Nanobody side chains at the surface of a Pseudonocardia protein

The surface covered by the nanobody consisted of a short helix with exposed leucine and valine side chains, the loops at either end, and part of a second helix, with arginines around the rim. It belonged to an endonuclease domain-containing protein from Pseudonocardia, of which the sequence used may represent a single domain.

Target sequence: MVSGRVVDALVWADPRAGSPPETRLRLVLVLGGLPRPVPQHPVLDDARRTALWLDLAYPDHRLGIEYDGGGHFATPEAARADAGRHTRLVAAGWRVLRYTALDMHRRPDEIVAEVGQVLDHSRRDAAQRAVEIDSSR

Starting nanobody sequence: QVQLVESGGGLVQAGGSLRLSCAASGYTFSIAAMGWYRQAPGKERELVAGIFSDDGETYYADSVKGRFTISRDNAKNTVYLQMNSLKPEDTAVYYCAAAQPGPNPKPYWGQGTQVTVSS

A model of the two together, with the target as the first chain:
């Protein structure tokens, strides 16, 4: 029953059907020249025996990119759960950037620049560690 | 240098169809994605549709879902936008966009093609 829905989407995909906002965000990043991020990436939370799911990820950089639809502000409970989720992601060594539909409409170049800066900082940090390891021999 | 050339715009009655083309030229390179933006007078530019080169995954804005279809011919580095059941609110300048990943990633834009849908 559930597998039939996935198969139907692949076989009978209606070109009139809209795409998830995460796909829009991924397309903005890639059309801006950034590497293609991995969609729906899990971050393991071993302490709770569960996974935290990121809309988009650059796993080698421990960077998550997420669409912010505003649902986490719908109730105080949703806001607390969102804050807790972000704390767990940070504790697992991840950074997460969030973007709204308005951000994607008004400032797509700034989104690309911001994500690009984080990726550049991550690459520089890795290069510096490699130099430090080599020189410590 | 990379150039994007749009074609296929024009005037059409509501309910009609148009097919936009965007050909990339200039030299051989890996194109990561191609897509279409549109901008109506007084409105913000909107991402309408896109297609990823590696797996062919597509994106459609809610406003065009079910009516527009994006496709690509990788051998020609050309992307198409089939626009069916056109409405007056689809009236806009349509811009093709493409991107090449690499050490100096750079987006490319076409000059735009006008689509006008009369009621």
């Amino acid at each position: 029953m559930v597998s039939g829905r996935v198969v139907d989407a692949l076989v009978w995909a209606d070109p009139r059907a809209g795409s998830p906002p995460e796909t829009r965000l991924r397309l903005v990043l890639v059309l801006g020249g950034l590497p293609r991020p991995v969609p729906q990436h899990p971050v393991l939370d071993d302490a709770r025996r569960t996974a935290l799911w990121l809309d988009l990820a650059y796993p080698d950089h421990r960077l998550g990119i997420e669409y912010d639809g505003g649902g986490h502000f719908a109730t105080p409970e949703a806001a607390r759960a969102d804050a807790g989720r972000h704390t767990r992601l940070v504790a697992a060594g991840w950074r997460v950037l969030r973007y709204t539909a308005l951000d994607m409409h008004r400032r797509p170049d700034e989104i690309v620049a911001e994500v690009g800066q984080v990726l550049d900082h991550s690459r520089r940090d890795a290069a510096q560690r490699a130099v430090e390891i080599d020189s410590s021999r | 240098q990379v150039q994007l050339v749009e074609s296929g715009g024009g005037l059409v009655q509501a309910g009609g169809s148009l097919r936009l083309s965007c050909a990339a030229s200039g030299y051989t390179f890996s194109i990561a994605a191609m897509g279409w933006y549109r901008q109506a007078p007084g409105k913000e530019r909107e991402l309408v549709a896109g297609i990823f080169s590696d797996d062919g995954e597509t994106y459609y804005a809610d406003s065009v879902k079910g009516r527009f279809t994006i496709s690509r011919d990788n051998a020609k580095n050309t992307v198409y936008l089939q626009m069916n059941s056109l409405k007056p609110e689809d009236t806009a300048v349509y811009y093709c966009a493409a991107a090449q990943p690499g050490p100096n990633p750079k987006p490319y834009w076409g000059q735009g093609t006008q689509v006008t849908v009369s009621s």

All structures and binding outcomes described here were predictions, with no affinity measurements behind them. Residues were numbered sequentially along each chain, not by an antibody scheme.

In the starting model, binder A33, Y37 and A99 gathered around target L31, while binder L47, F52 and Y59 met target L27. In CDR2, D54 and D55 formed salt bridges with target R36, and E57 paired with target R26. CDR3 laid P105 and P107 against target G33 and G32, respectively, and framework E44 reached target R106. Each trial was made from, and compared with, the best design so far.

In trial 1, D55Y came out behind in the prediction. The aspartate had paired with target R36, whereas the tyrosine found no lasting partner. The pose also shifted, and packing was lost between binder D54 and target R36 and between binder Y59 and target T23. Removing a charge partner of the arginine without supplying another may have loosened this edge.

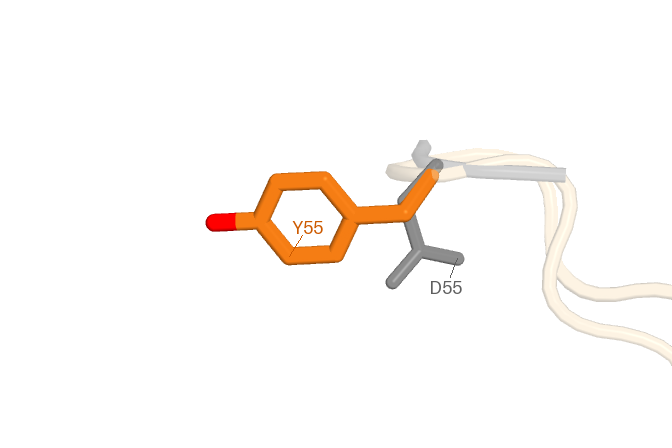
D55Y is shown with the old binder laid onto the new pose, the old side chain gray and the new one orange, and no target residue (otherwise blue) near enough to be drawn. Dashes in these pictures mark polar contacts in a single prediction; the text follows the consensus of the predictions, so the two can differ.

Trial 2 combined D54S/A99F, and predicted binding was much weaker. Binder D54 had paired with target R36, and A99 had rested against target L31, but the variant could not be placed reliably. Serine removed a charge, and phenylalanine put a ring where a methyl group had fitted. Either could have been responsible.

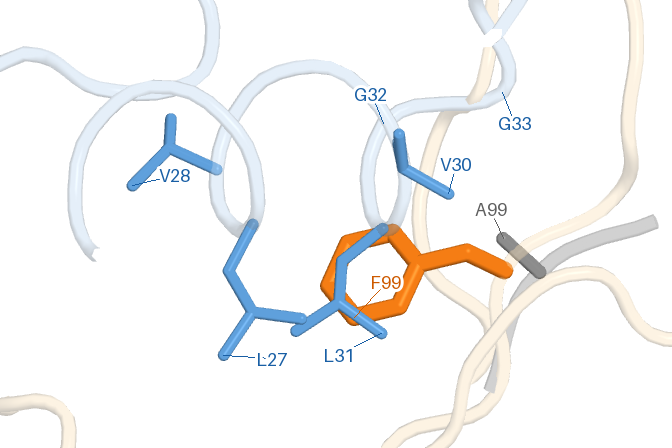
A99F is shown on the earlier design's pose, near target L27, V30, L31 and G32.

In trial 3, F52W brought a large predicted loss. The CDR2 phenylalanine had lain across target R26, L27 and V30, and with tryptophan the model gave no dependable arrangement. Although both side chains are aromatic, the larger indole probably fitted this part of the helix poorly.

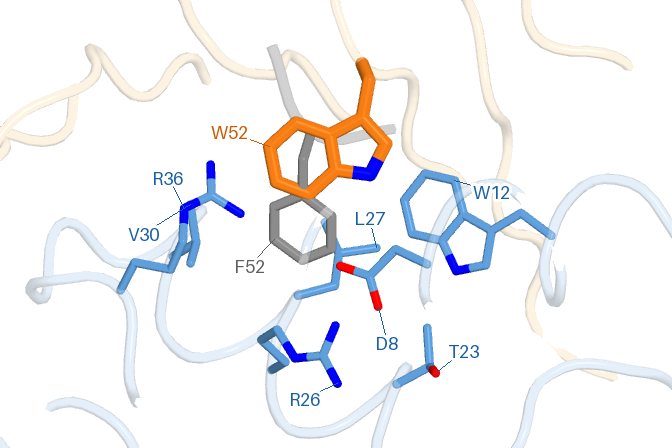
F52W is shown with nearby target residues, including R26, L27 and V30.

Y59R, in trial 4, was predicted to diminish binding greatly. The CDR2 tyrosine had contacted target T23, R24 and L27, and no convincing pose remained after its replacement. Arginine removed an aromatic packing surface and brought positive charge near target R24 and R26, both plausible costs.

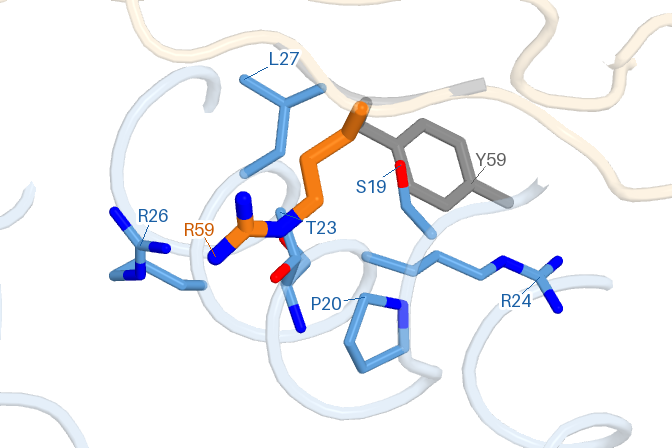
Y59R is shown on the earlier design's pose, beside target T23, R24, R26 and L27.

Trial 5 introduced G50M/A97L, which came out far behind in the prediction. Binder G50 had only grazed target L27, as A97 had target L31, and the variant's position was uncertain. Such light contacts need not mean that a cavity is available. One or both larger side chains may have crowded the leucines.

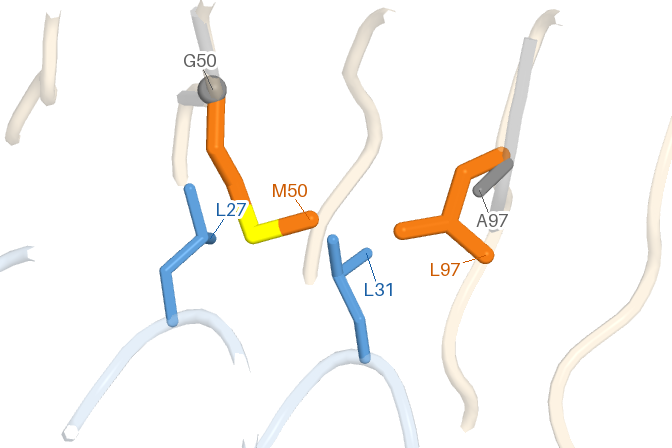
G50M/A97L is shown on the earlier design's pose with target L27 and L31.

With F52L/A99L in trial 6, predicted binding was greatly reduced. The pair removed the ring that had covered target R26, L27 and V30 and enlarged the alanine beside target L31. No reliable complex emerged. Hydrophobic character alone was apparently insufficient, although the effects of the two leucines could not be separated.

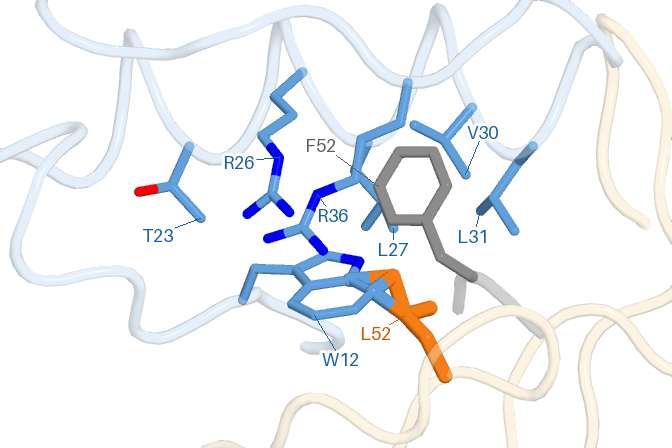
F52L is shown among target residues including R26, L27, V30 and L31.

In trial 7, A33W made predicted binding much weaker. This CDR1 alanine had sat directly against target L31, and the variant had no well-defined pose. The simplest inference was that tryptophan needed more room than the helix left it.

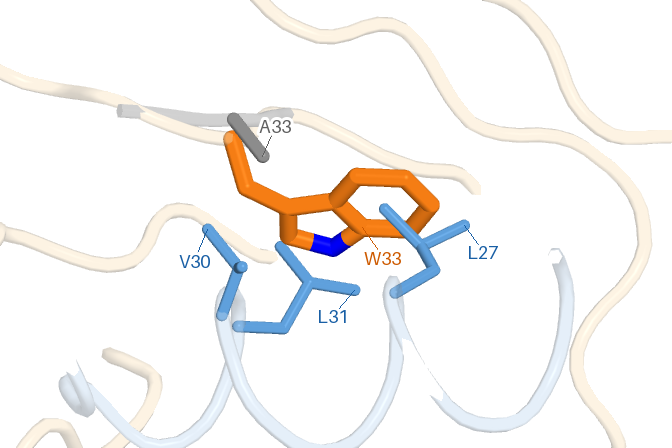
A33W is shown on the earlier design's pose with target L27, V30 and L31.

Trial 8 paired D55N/P101D, and predicted binding was improved. Binder residue 55 lost its salt bridge with target R36, but D101 in CDR3 formed one, where proline had merely brushed target G33. Binder A99 also gained contact with target V30. Unlike trial 1, this change gave the arginine a new acidic partner, which may explain the difference, though neither replacement was tested alone. Both were carried forward in the best design so far.

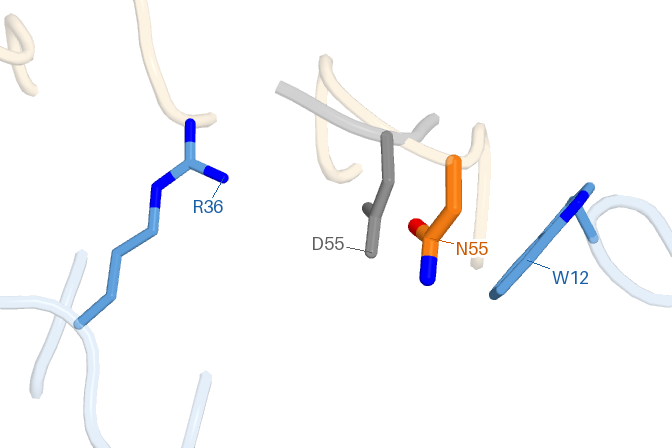
D55N is shown with target W12 and R36.

In trial 9, A32I was predicted to boost binding. The CDR1 alanine had scarcely reached target V30 and R36, whereas isoleucine packed against R36, and binder P105 gained contact with target L34. Arginine has a hydrocarbon stem beneath its charged tip, so a branched nonpolar neighbour could plausibly complement a salt bridge. A32I was kept, making A32I/D55N/P101D the best design so far.

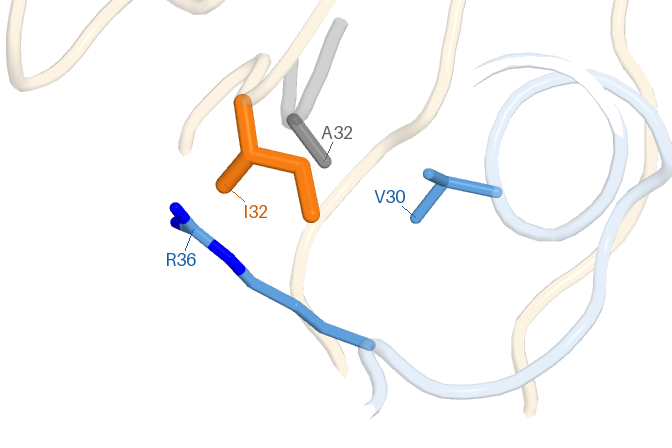
A32I is shown with target V30 and R36.

Trial 10, G50R/F52M, produced a large predicted loss. Binder G50 had lain at the edge of target L27, and F52 had rested on R26 and L27. The variant yielded no trustworthy contacts. A bulky cation beside the leucine, a flexible chain in place of the flat ring, or both could have disturbed the fit.

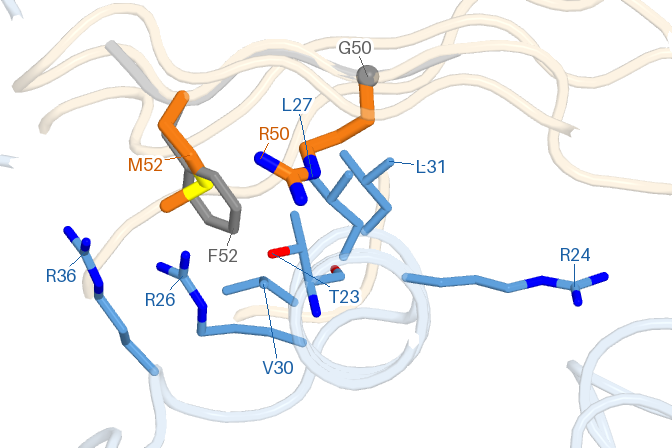
G50R/F52M is shown on the earlier design's pose, near target R24, R26, L27 and V30.

P107T came out far behind in the prediction in trial 11. The CDR3 proline had lain against target G32 and G33. Threonine instead touched target L31 and formed hydrogen bonds to the backbone of V30, L31 and G33. Binder I32 gained contact with target V30, while A97 lost contact with target L31. These contacts did not explain so large a loss. Proline's restraint of the loop may have been worth more than the added hydrogen bonds.

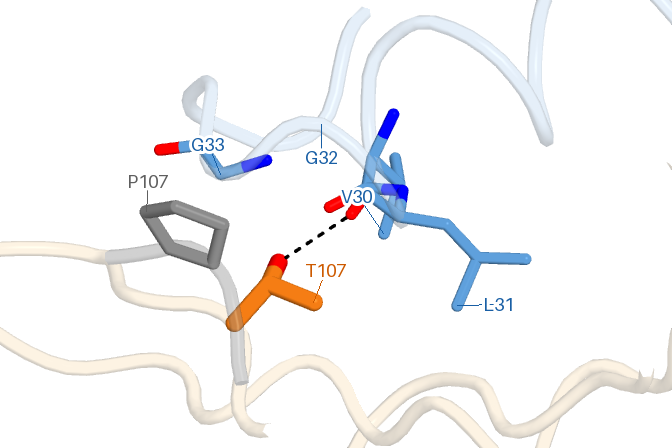
P107T is shown with target V30, L31, G32 and G33.

In trial 12, D54E left predicted binding essentially unchanged. In the best design so far, D54 no longer had a persistent target contact, and the longer glutamate reached target R36 to form a salt bridge. Because binder D101 had already supplied a partner for that arginine, another may have added little. The replacement was not kept.

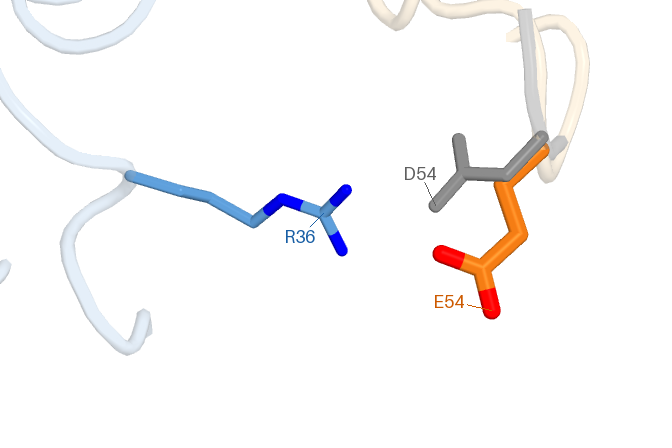
D54E is shown with target R36.

Trial 13 tested P105T, which came out about level in the prediction. Packing against target L34 and P35 gave way to a hydrogen bond with the backbone of target G33, and binder I32 gained contact with target V30. The gains and losses seemed to balance, and the proline was retained.

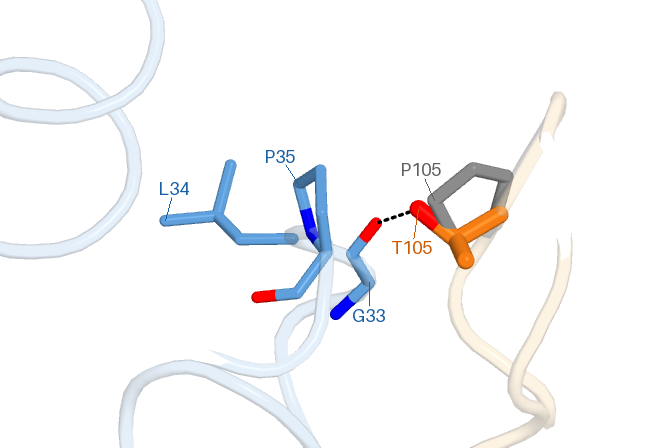
P105T is shown with target G33, L34 and P35.

With G50R/Y59H in trial 14, predicted binding was far weaker. Binder Y59 had contacted target S19, R24 and L27 and made a hydrogen bond to R24, while G50 had skimmed L27. The variant could not be positioned with confidence. Histidine may have covered less surface, but G50R had also been present in the loss of trial 10 and could have sufficed.

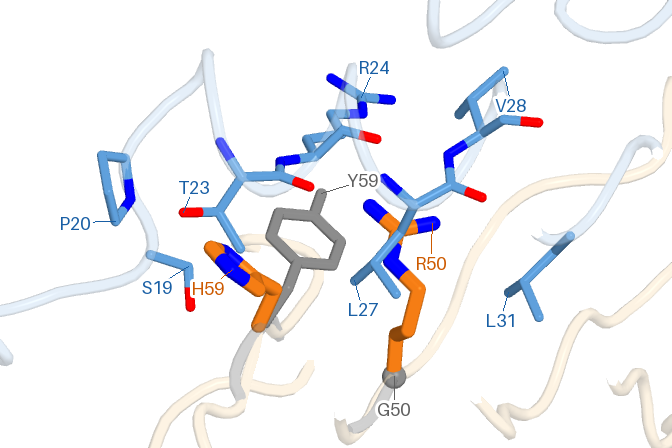
G50R/Y59H is shown on the earlier design's pose, near target S19, R24 and L27.

In trial 15, D54N/P107E was predicted to diminish binding sharply. No dependable pose was found. Since D54 had lacked a stable partner, whereas P107 had fitted against target G32 and G33, loss of the proline was the likelier cause. That reading agreed with trial 11, although D54N was not tested alone.

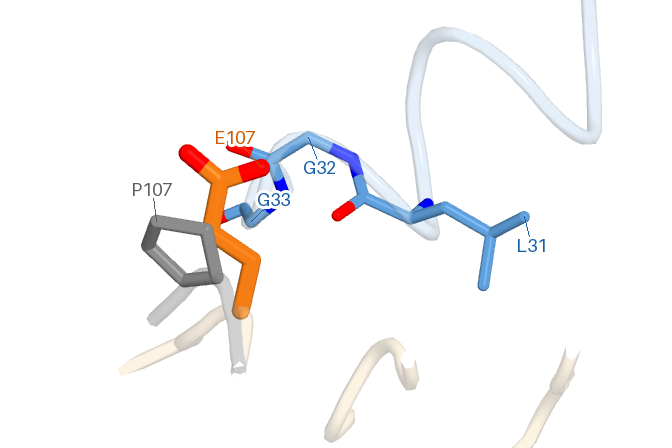
P107E is shown on the earlier design's pose with target L31, G32 and G33.

Trial 16 made the binder replacement K106R, and predicted binding stayed about the same. Both lysine and arginine made only glancing contact with target G33, so this CDR3 exchange preserved the charge and altered little at the interface. It was not carried forward.

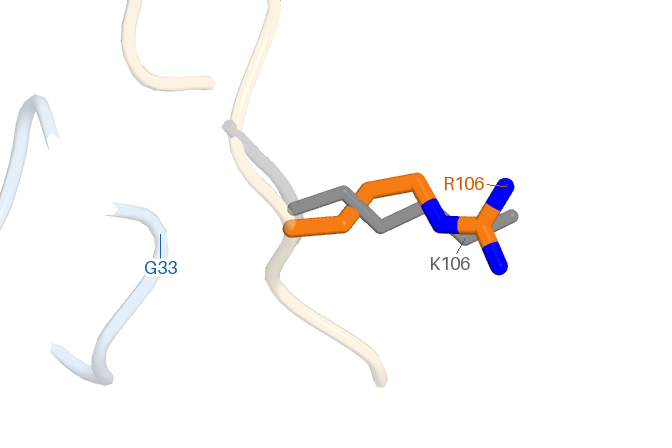
Binder K106R is shown with target G33.

D54N/Y59R, in trial 17, gave a large predicted loss. Binder D54 had held no regular contact, but Y59 had engaged target S19, R24 and L27, and the variant had no reliable placement. The result echoed Y59R alone in trial 4, suggesting that the exchange of tyrosine for arginine was again the main cost.

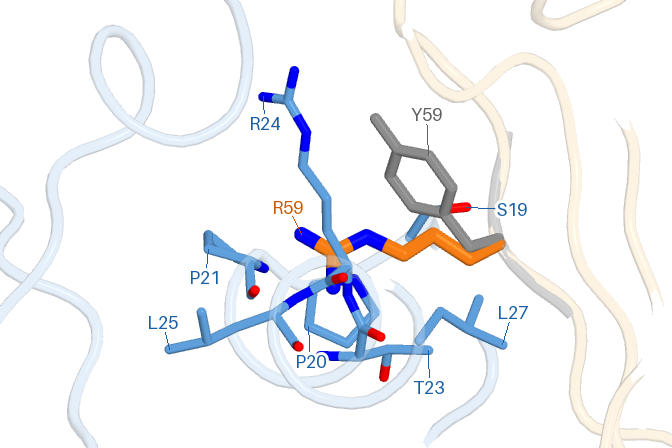
Y59R is shown on the earlier design's pose, near target S19, T23, R24 and L27.

In trial 18, G50K greatly reduced predicted binding. Glycine had just reached target L27, and with lysine the model settled on no convincing complex. This single replacement supported what the pairs containing methionine or arginine had suggested: a long side chain at position 50, charged or not, probably obstructed the approach to the helix.

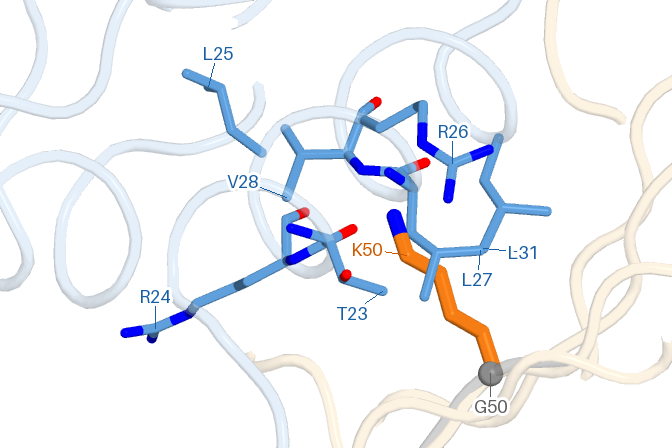
G50K is shown on the earlier design's pose, near target R24, L27, V28 and L31.

The best design overall was A32I/D55N/P101D, from trial 9. It came out far ahead of the starting nanobody in the prediction, and its interface was modelled with moderate confidence.

Final nanobody sequence: QVQLVESGGGLVQAGGSLRLSCAASGYTFSIIAMGWYRQAPGKERELVAGIFSDNGETYYADSVKGRFTISRDNAKNTVYLQMNSLKPEDTAVYYCAAAQDGPNPKPYWGQGTQVTVSS

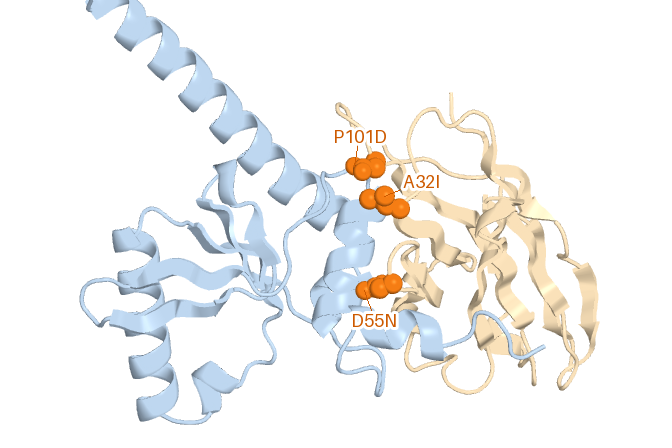
The whole final complex is shown with the target pale blue, the binder pale orange, and the side chains of A32I, D55N and P101D as orange spheres.

The predictions favored a binder that fitted closely around target L27, V30 and L31. Binder F52 and Y59 supplied aromatic surfaces along the helix, supported by framework Y37 and L47, while small residues at 33, 50, 97 and 99 appeared to leave it room. Proline was preferred at binder 107, against the target's glycines, whereas position 105 also accepted threonine and position 106 accepted arginine.

At the rim, the favored design paired binder E57 with target R26 and binder R45 with target D109, although neither position was varied. Near target R36, the predictions favored isoleucine at binder 32 and the combination of N55 with D101. They argued against bulky residues at 33 and 50, and probably at 99, against tryptophan at 52 or arginine at 59, and against giving up P107 for extra hydrogen bonds.